# Designing a minibinder for a DksA/TraR zinc finger protein

The target is the zinc finger DksA/TraR C4-type domain-containing protein.

Target sequence: MTVAIHQTEAVADEPLELLRGMLAEQFALHTARLAELAVSEGLPDGGEDQHTLDVLATASRQAIRDAARALQRMAEGTYGLCENCHQSIPLGRLRAMPDARYCTRCRPHIGRRRWT

Starting binder sequence: SRRKALEAVFESAEILLEPLGAKEEAEEVEEEEERGDPESIMKAARILERVLEKISGKEELKEPFRIVIRLFRQAAQ

Here is the predicted structure of the unmutated complex.
Amino acid sequence: MTVAIHQTEAVADEPLELLRGMLAEQFALHTARLAELAVSEGLPDGGEDQHTLDVLATASRQAIRDAARALQRMAEGTYGLCENCHQSIPLGRLRAMPDARYCTRCRPHIGRRRWT
Amino acid sequence: SRRKALEAVFESAEILLEPLGAKEEAEEVEEEEERGDPESIMKAARILERVLEKISGKEELKEPFRIVIRLFRQAAQ
Repeated sequence: MTVAIHQTEAVADEPLELLRGMLAEQFALHTARLAELAVSEGLPDGGEDQHTLDVLATASRQAIRDAARALQRMAEGTYGLCENCHQSIPLGRLRAMPDARYCTRCRPHIGRRRWT
Repeated sequence: SRRKALEAVFESAEILLEPLGAKEEAEEVEEEEERGDPESIMKAARILERVLEKISGKEELKEPFRIVIRLFRQAAQ
């Protein structure tokens, strides 16, 4: 029995448990990185300037939110469903991007208007 | 700075609490952030410990909570 034909619900325990571990690690990494960026504030010349540090901190905050959202969706039983079309996100995409919110078809690569 | 690092840990705690509907706990943590002294940091850690013990069936969130609690304890000493 491979990945379930319809919505996958822990059919392959190893992929789900692996993805959970990756998300927890991403959360830990970015939380620690955010703390490291805060310590780097005020470095002398030759280090990162304040604007660059703010941009990186904003990116780390977003990564923390995305990882937390994915873990919450695992707890709710909705992890792996595209937030736009509600179809399963391919496992290969989840392995590459465990915090993915959209399937490949729904992920816009161009300026996309709203979708429902 | 120590203050900026502490703010990051508090922000991580608030991110974890928000989707659980733990609004009272999130407000308590936010109040402790304003002081930022070691006693207030330890109170924030204890708030998260209470929430962690209440998490039922949400094993995926437990490790992130433990990480933030550890960071609070390190920041307090």

All structures and binding effects here are predictions from modelled interfaces, not measurements.

## Variant 1

Binder E60, in helix 4, touches target R20, L71, M74 and A75 and forms a salt bridge with R20. Does E60->P weaken predicted binding?

No, it becomes far stronger, and this variant becomes the baseline. P60 keeps all four neighbours, binder E63 takes over the salt bridge, and binder P64 reaches target L71. Proline probably suits this largely nonpolar patch better than a charged side chain.

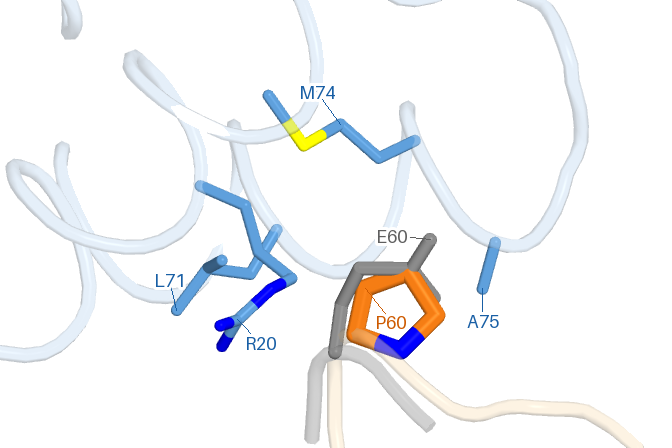
E60->P beside target R20, L71, M74 and A75, with the old side chain gray, the new one orange and target residues blue. Here and below, any dashes link polar atoms that lie close in one sampled model; the text counts only contacts that most of the models share.

## Variant 2

Binder E11 pairs with target R61, L16 touches target F27, and binder L71 meets target T31. Do E11->P, L16->F and L71->S make the modelled association less stable?

Yes, far less, and no reliable bound arrangement emerges. Proline removes a charge and may distort helix 1, though any of the three substitutions could be responsible.

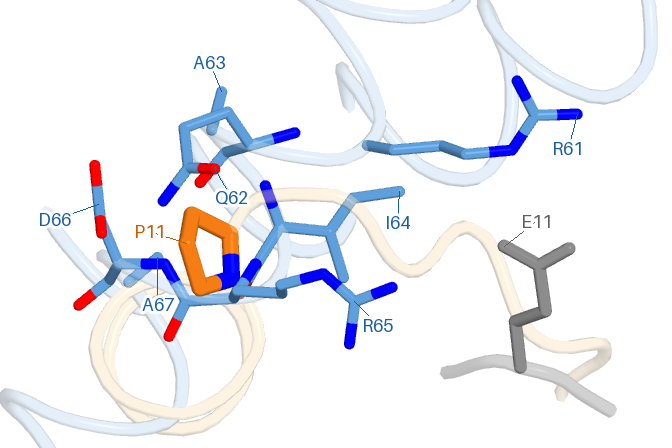
E11->P overlaid on the earlier pose, near target R61, I64 and R65.

## Variant 3

Binder P19 touches target Q72, L61 touches target L71 and Q72, and P64 touches target F27 and L71. What happens to binding in the P19->F, L61->F, P64->V variant?

It likely goes up, giving a new baseline. F19 lies against target A68, R69 and Q72, hydrogen bonding to Q72 through the backbone. F61 keeps the same partners and V64 adds target A24, while binder K58 leaves target A75. Broader nonpolar packing plausibly helps, but the credit cannot be divided.

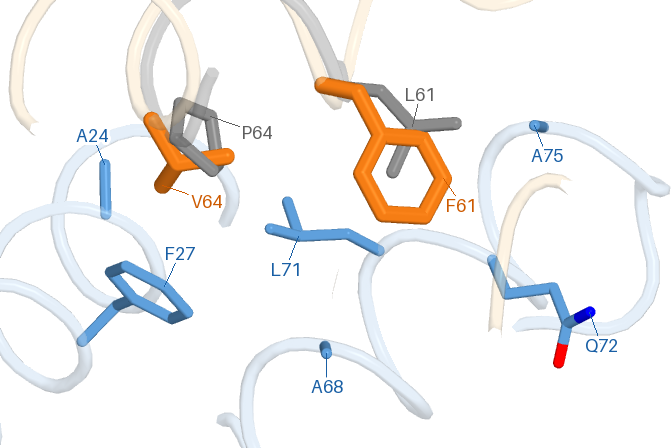
L61->F and P64->V near target A24, F27, L71 and Q72.

## Variant 4

Binder E11 pairs with target R61, L16 rests on target F27, and E59 grazes target R20. How would E11->S, L16->D and E59->Y change the interaction?

They are predicted to weaken it greatly, leaving its geometry uncertain. Serine cannot form the salt bridge, and aspartate puts a charge beside an aromatic ring; either could be costly.

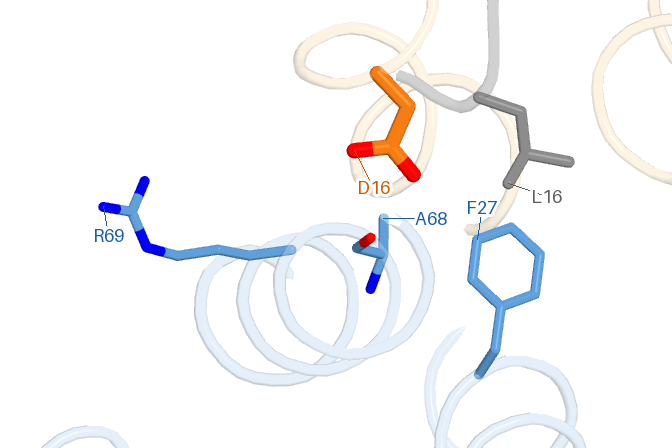
L16->D overlaid on the earlier pose, near target F27, A68 and R69.

## Variant 5

Binder F19 covers target A68, R69 and Q72, and F61 touches target L71 and Q72. Do F19->H and F61->Y weaken predicted binding?

Yes, severely, and the binder finds no convincing placement. Both rings gain polar atoms that may be poorly accommodated, though their effects are not separated.

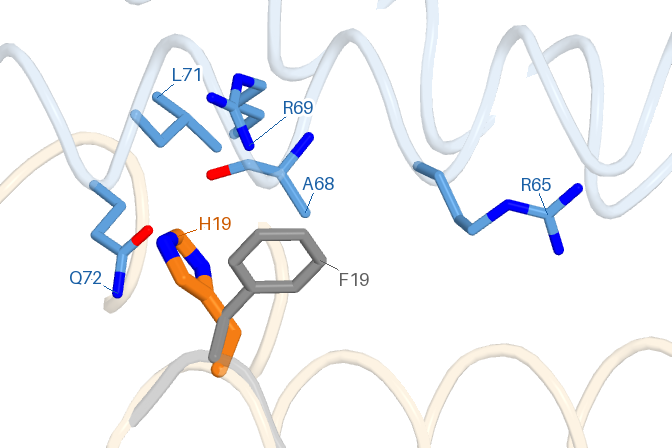
F19->H overlaid on the earlier pose, near target A68, R69 and Q72.

## Variant 6

Binder L6 and E7, in helix 1, have no lasting target contacts. Do L6->V and E7->K make the modelled association less stable?

No, it becomes more stable, and both join the baseline. Neither new residue engages the target. Binder E18 gains a salt bridge with target R65, while K4 loses one with target E41 and A5 leaves target A35. Helix 1 may settle slightly differently.

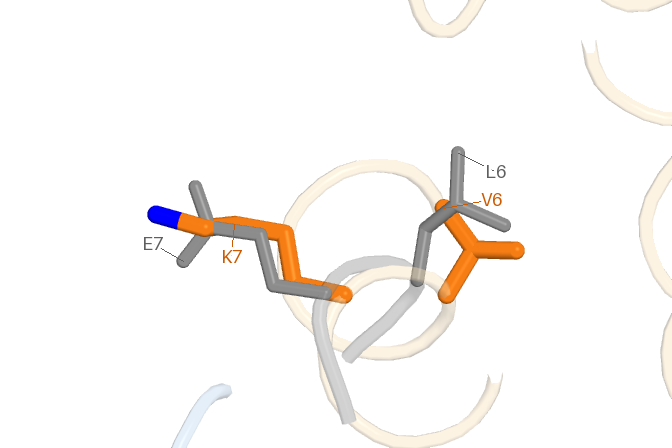
L6->V and E7->K, with no target residue close enough to draw.

## Variant 7

Binder A26, in helix 2, does not engage the target. What happens to binding in the A26->L variant?

It likely goes down. L26 makes no steady contact either, so the interface offers no explanation; the larger side chain may crowd the binder's own fold.

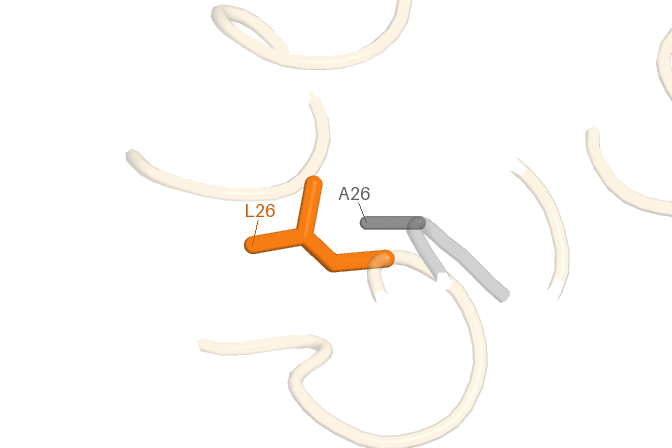
A26->L, with no target residue close enough to draw.

## Variant 8

Binder S12 touches target F27 and T31, hydrogen bonding to T31, while Q74 has no steady partner. How would S12->A and Q74->E change the interaction?

They likely wouldn't change it much, so the baseline stays. A12 keeps both neighbours without the hydrogen bond, and binder E63 packs against target R20. That hydrogen bond appears dispensable.

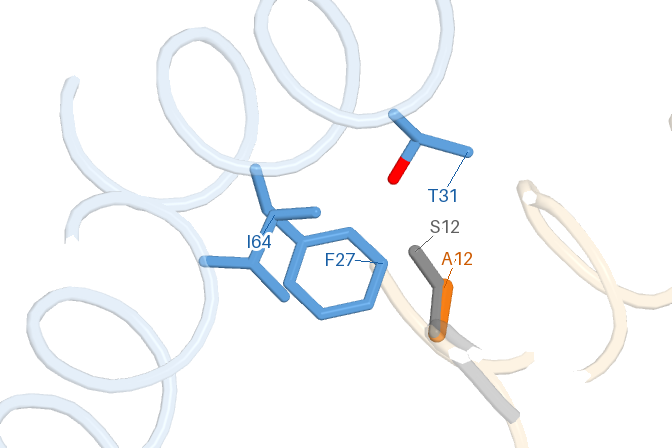
S12->A near target F27, T31 and I64.

## Variant 9

Binder A22 sits in a loop with no lasting target contact. Does A22->L weaken predicted binding?

No, binding is essentially unchanged, and the substitution is not kept. L22 also stays clear of the target, so its extra nonpolar surface presumably goes unused.

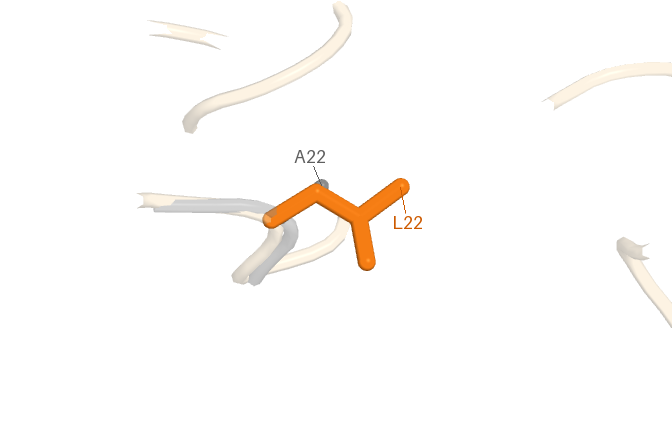
A22->L, with no target residue close enough to draw.

## Variant 10

Binder S12 meets target F27 and T31, while L52 (helix 3) and F65 (helix 4) lack steady partners. Do S12->A, L52->V and F65->L make the modelled association less stable?

Yes, stability falls. A12 retains only F27 and binder P60 loses target L71, although K58 regains target A75. Since S12->A was tolerated earlier, the two smaller hydrophobic residues may be loosening the binder's own packing.

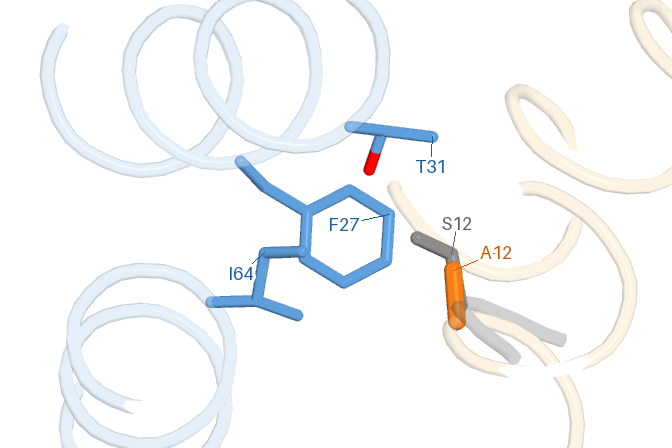
S12->A beside target F27, T31 and I64.

## Variant 11

Binder P60 touches target R20, L71, M74 and A75, and V64 touches target A24, F27 and L71. What happens to binding in the P60->Y, V64->I variant?

It likely drops sharply. Both residues keep their partners, but binder E18 and F19 lose target R65. Added bulk on helix 4 may shift the binder enough to disturb helix 1.

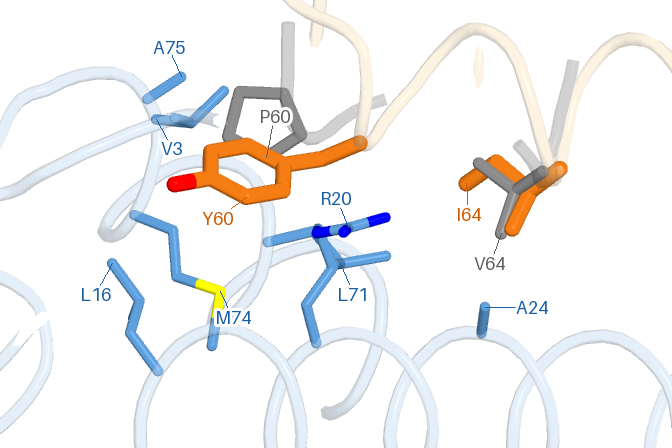
P60->Y and V64->I near target R20, A24, L71, M74 and A75.

## Variant 12

Binder S12 contacts target F27 and T31, and F19 now spans target R65, A68, R69 and Q72. How would S12->A and F19->E change the interaction?

They would be expected to weaken it. A12 keeps only T31, E19 keeps only A68 and R69, and binder P60 loses target L71 and A75. F19->E is the likelier cause: despite the nearby arginines, glutamate forms no salt bridge and covers less surface.

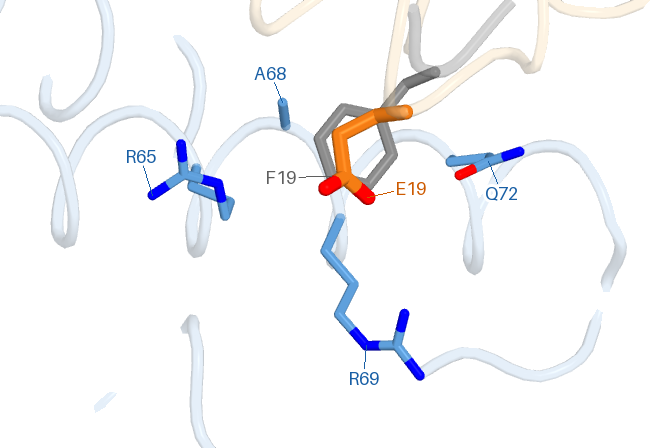
F19->E near target R65, A68, R69 and Q72.

## Variant 13

Binder A26, M42 (helix 3) and S56 (a loop) all lack steady target contacts. Do A26->L, M42->L and S56->T weaken predicted binding?

Yes, it is weaker. None gains a partner, and binder F19 loses target R65. A26->L was unfavorable alone and may suffice to explain this.

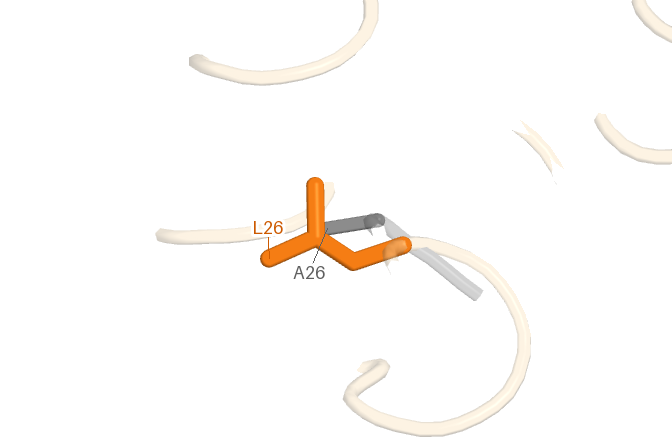
A26->L, with no target residue near enough to show.

## Variant 14

Binder R2, L52 and Q74 make no lasting contact with the target. Do R2->K, L52->V and Q74->E make the modelled association less stable?

Yes, it is less stable. The new residues remain off the interface, while binder F19 loses target R65 and K58 gains target A75. Any effect is presumably indirect.

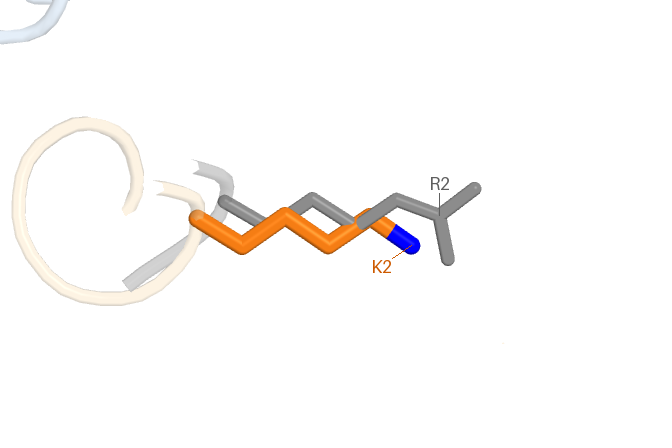
R2->K, with no target residue close enough to draw.

## Variant 15

Binder R2 and Q74 have no steady target partners. What happens to binding with just R2->K and Q74->E?

It likely stays put, as does the baseline, and neither residue gains a contact. This points to L52->V as the liability in variant 14, and perhaps in variant 10. The shorter, branched valine may support helix 3 less well.

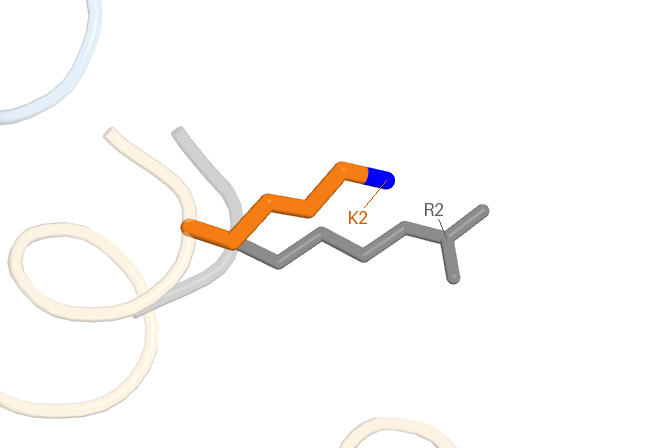
R2->K, with no target residue near enough to show.

## Variant 16

Binder L16 and V68 both rest on target F27. How would L16->I and V68->I change the interaction?

They are predicted to weaken it. Both still touch F27 and I16 adds target A68, but binder V64 loses target L71. Shape seems to matter here as well as hydrophobicity.

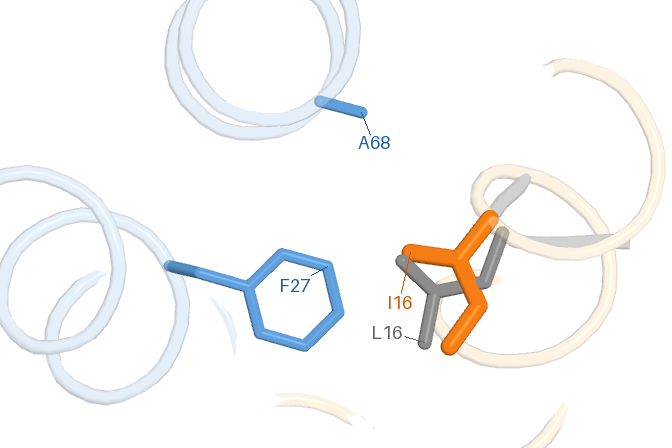
L16->I near target F27 and A68.

## Variant 17

Binder S12 contacts target F27 and T31, and V64 contacts target A24, F27 and L71. Do S12->T and V64->I weaken predicted binding?

Yes, greatly, with no dependable model of the complex. Each adds a methyl group near F27, suggesting crowding. V64->I also appeared in variant 11, but is never tested alone.

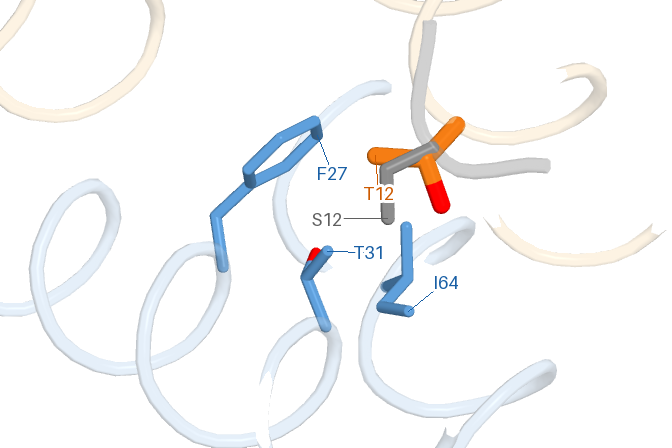
S12->T overlaid on the earlier pose, near target F27, T31 and I64.

## Variant 18

Binder E18 pairs with target R65, F19 spans target R65, A68, R69 and Q72, and F61 touches target L71 and Q72. Do E18->D, F19->Y and F61->I make the modelled association less stable?

Yes, far less, and the binder's position becomes uncertain. Aspartate shortens the reach to R65, tyrosine adds a hydroxyl, and isoleucine removes a ring; any of these might spoil the fit.

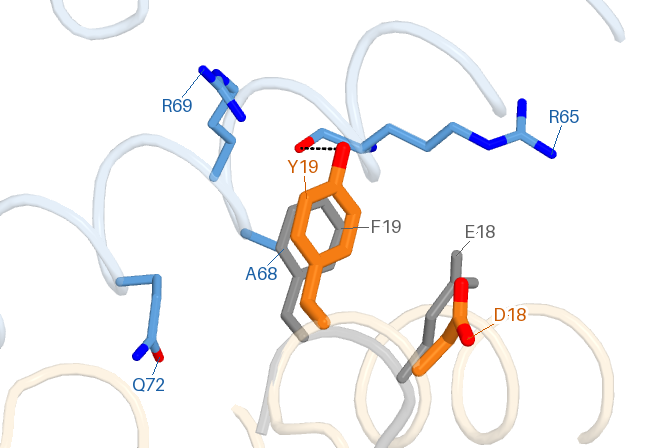
F19->Y and E18->D overlaid on the earlier pose, near target R65, A68, R69 and Q72.

## What this target wants

The best design is variant 6, carrying L6->V, E7->K, P19->F, E60->P, L61->F and P64->V. It has a confidently modelled interface and far better predicted binding than the start.

Final binder sequence: SRRKAVKAVFESAEILLEFLGAKEEAEEVEEEEERGDPESIMKAARILERVLEKISGKEPFKEVFRIVIRLFRQAAQ

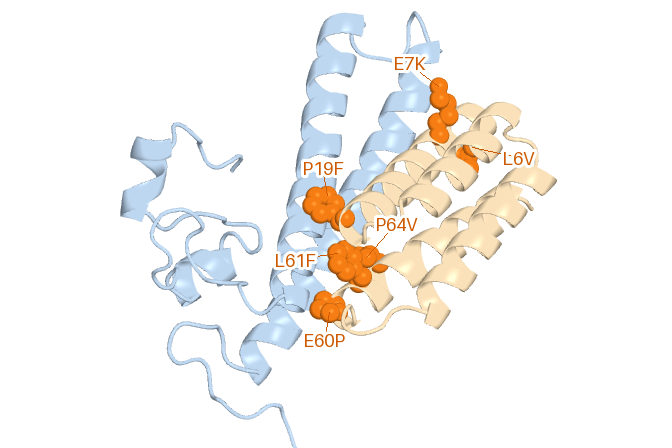
The final complex, with the target pale blue, the binder pale orange and side chains that differ from the start as orange spheres.

The predictions favor close nonpolar packing by binder helices 1 and 4. Binder L16, V64 and V68 surround target F27, with a small residue, serine or alanine, at binder position 12. Binder P60, the only improvement traced to a single substitution, fits the patch of target R20, L71, M74 and A75. Phenylalanines at binder positions 19 and 61 flank target Q72.

Around this core, the favored design pairs glutamates with arginines: binder E11 with target R61, E18 with target R65, and E63 with target R20.

The predictions discourage extra bulk at binder positions 12, 60 and 64, polar replacements at 16, 19 and 61, and giving up E11, although these lessons come from combined substitutions. Away from the interface, they favor keeping binder A26 and L52.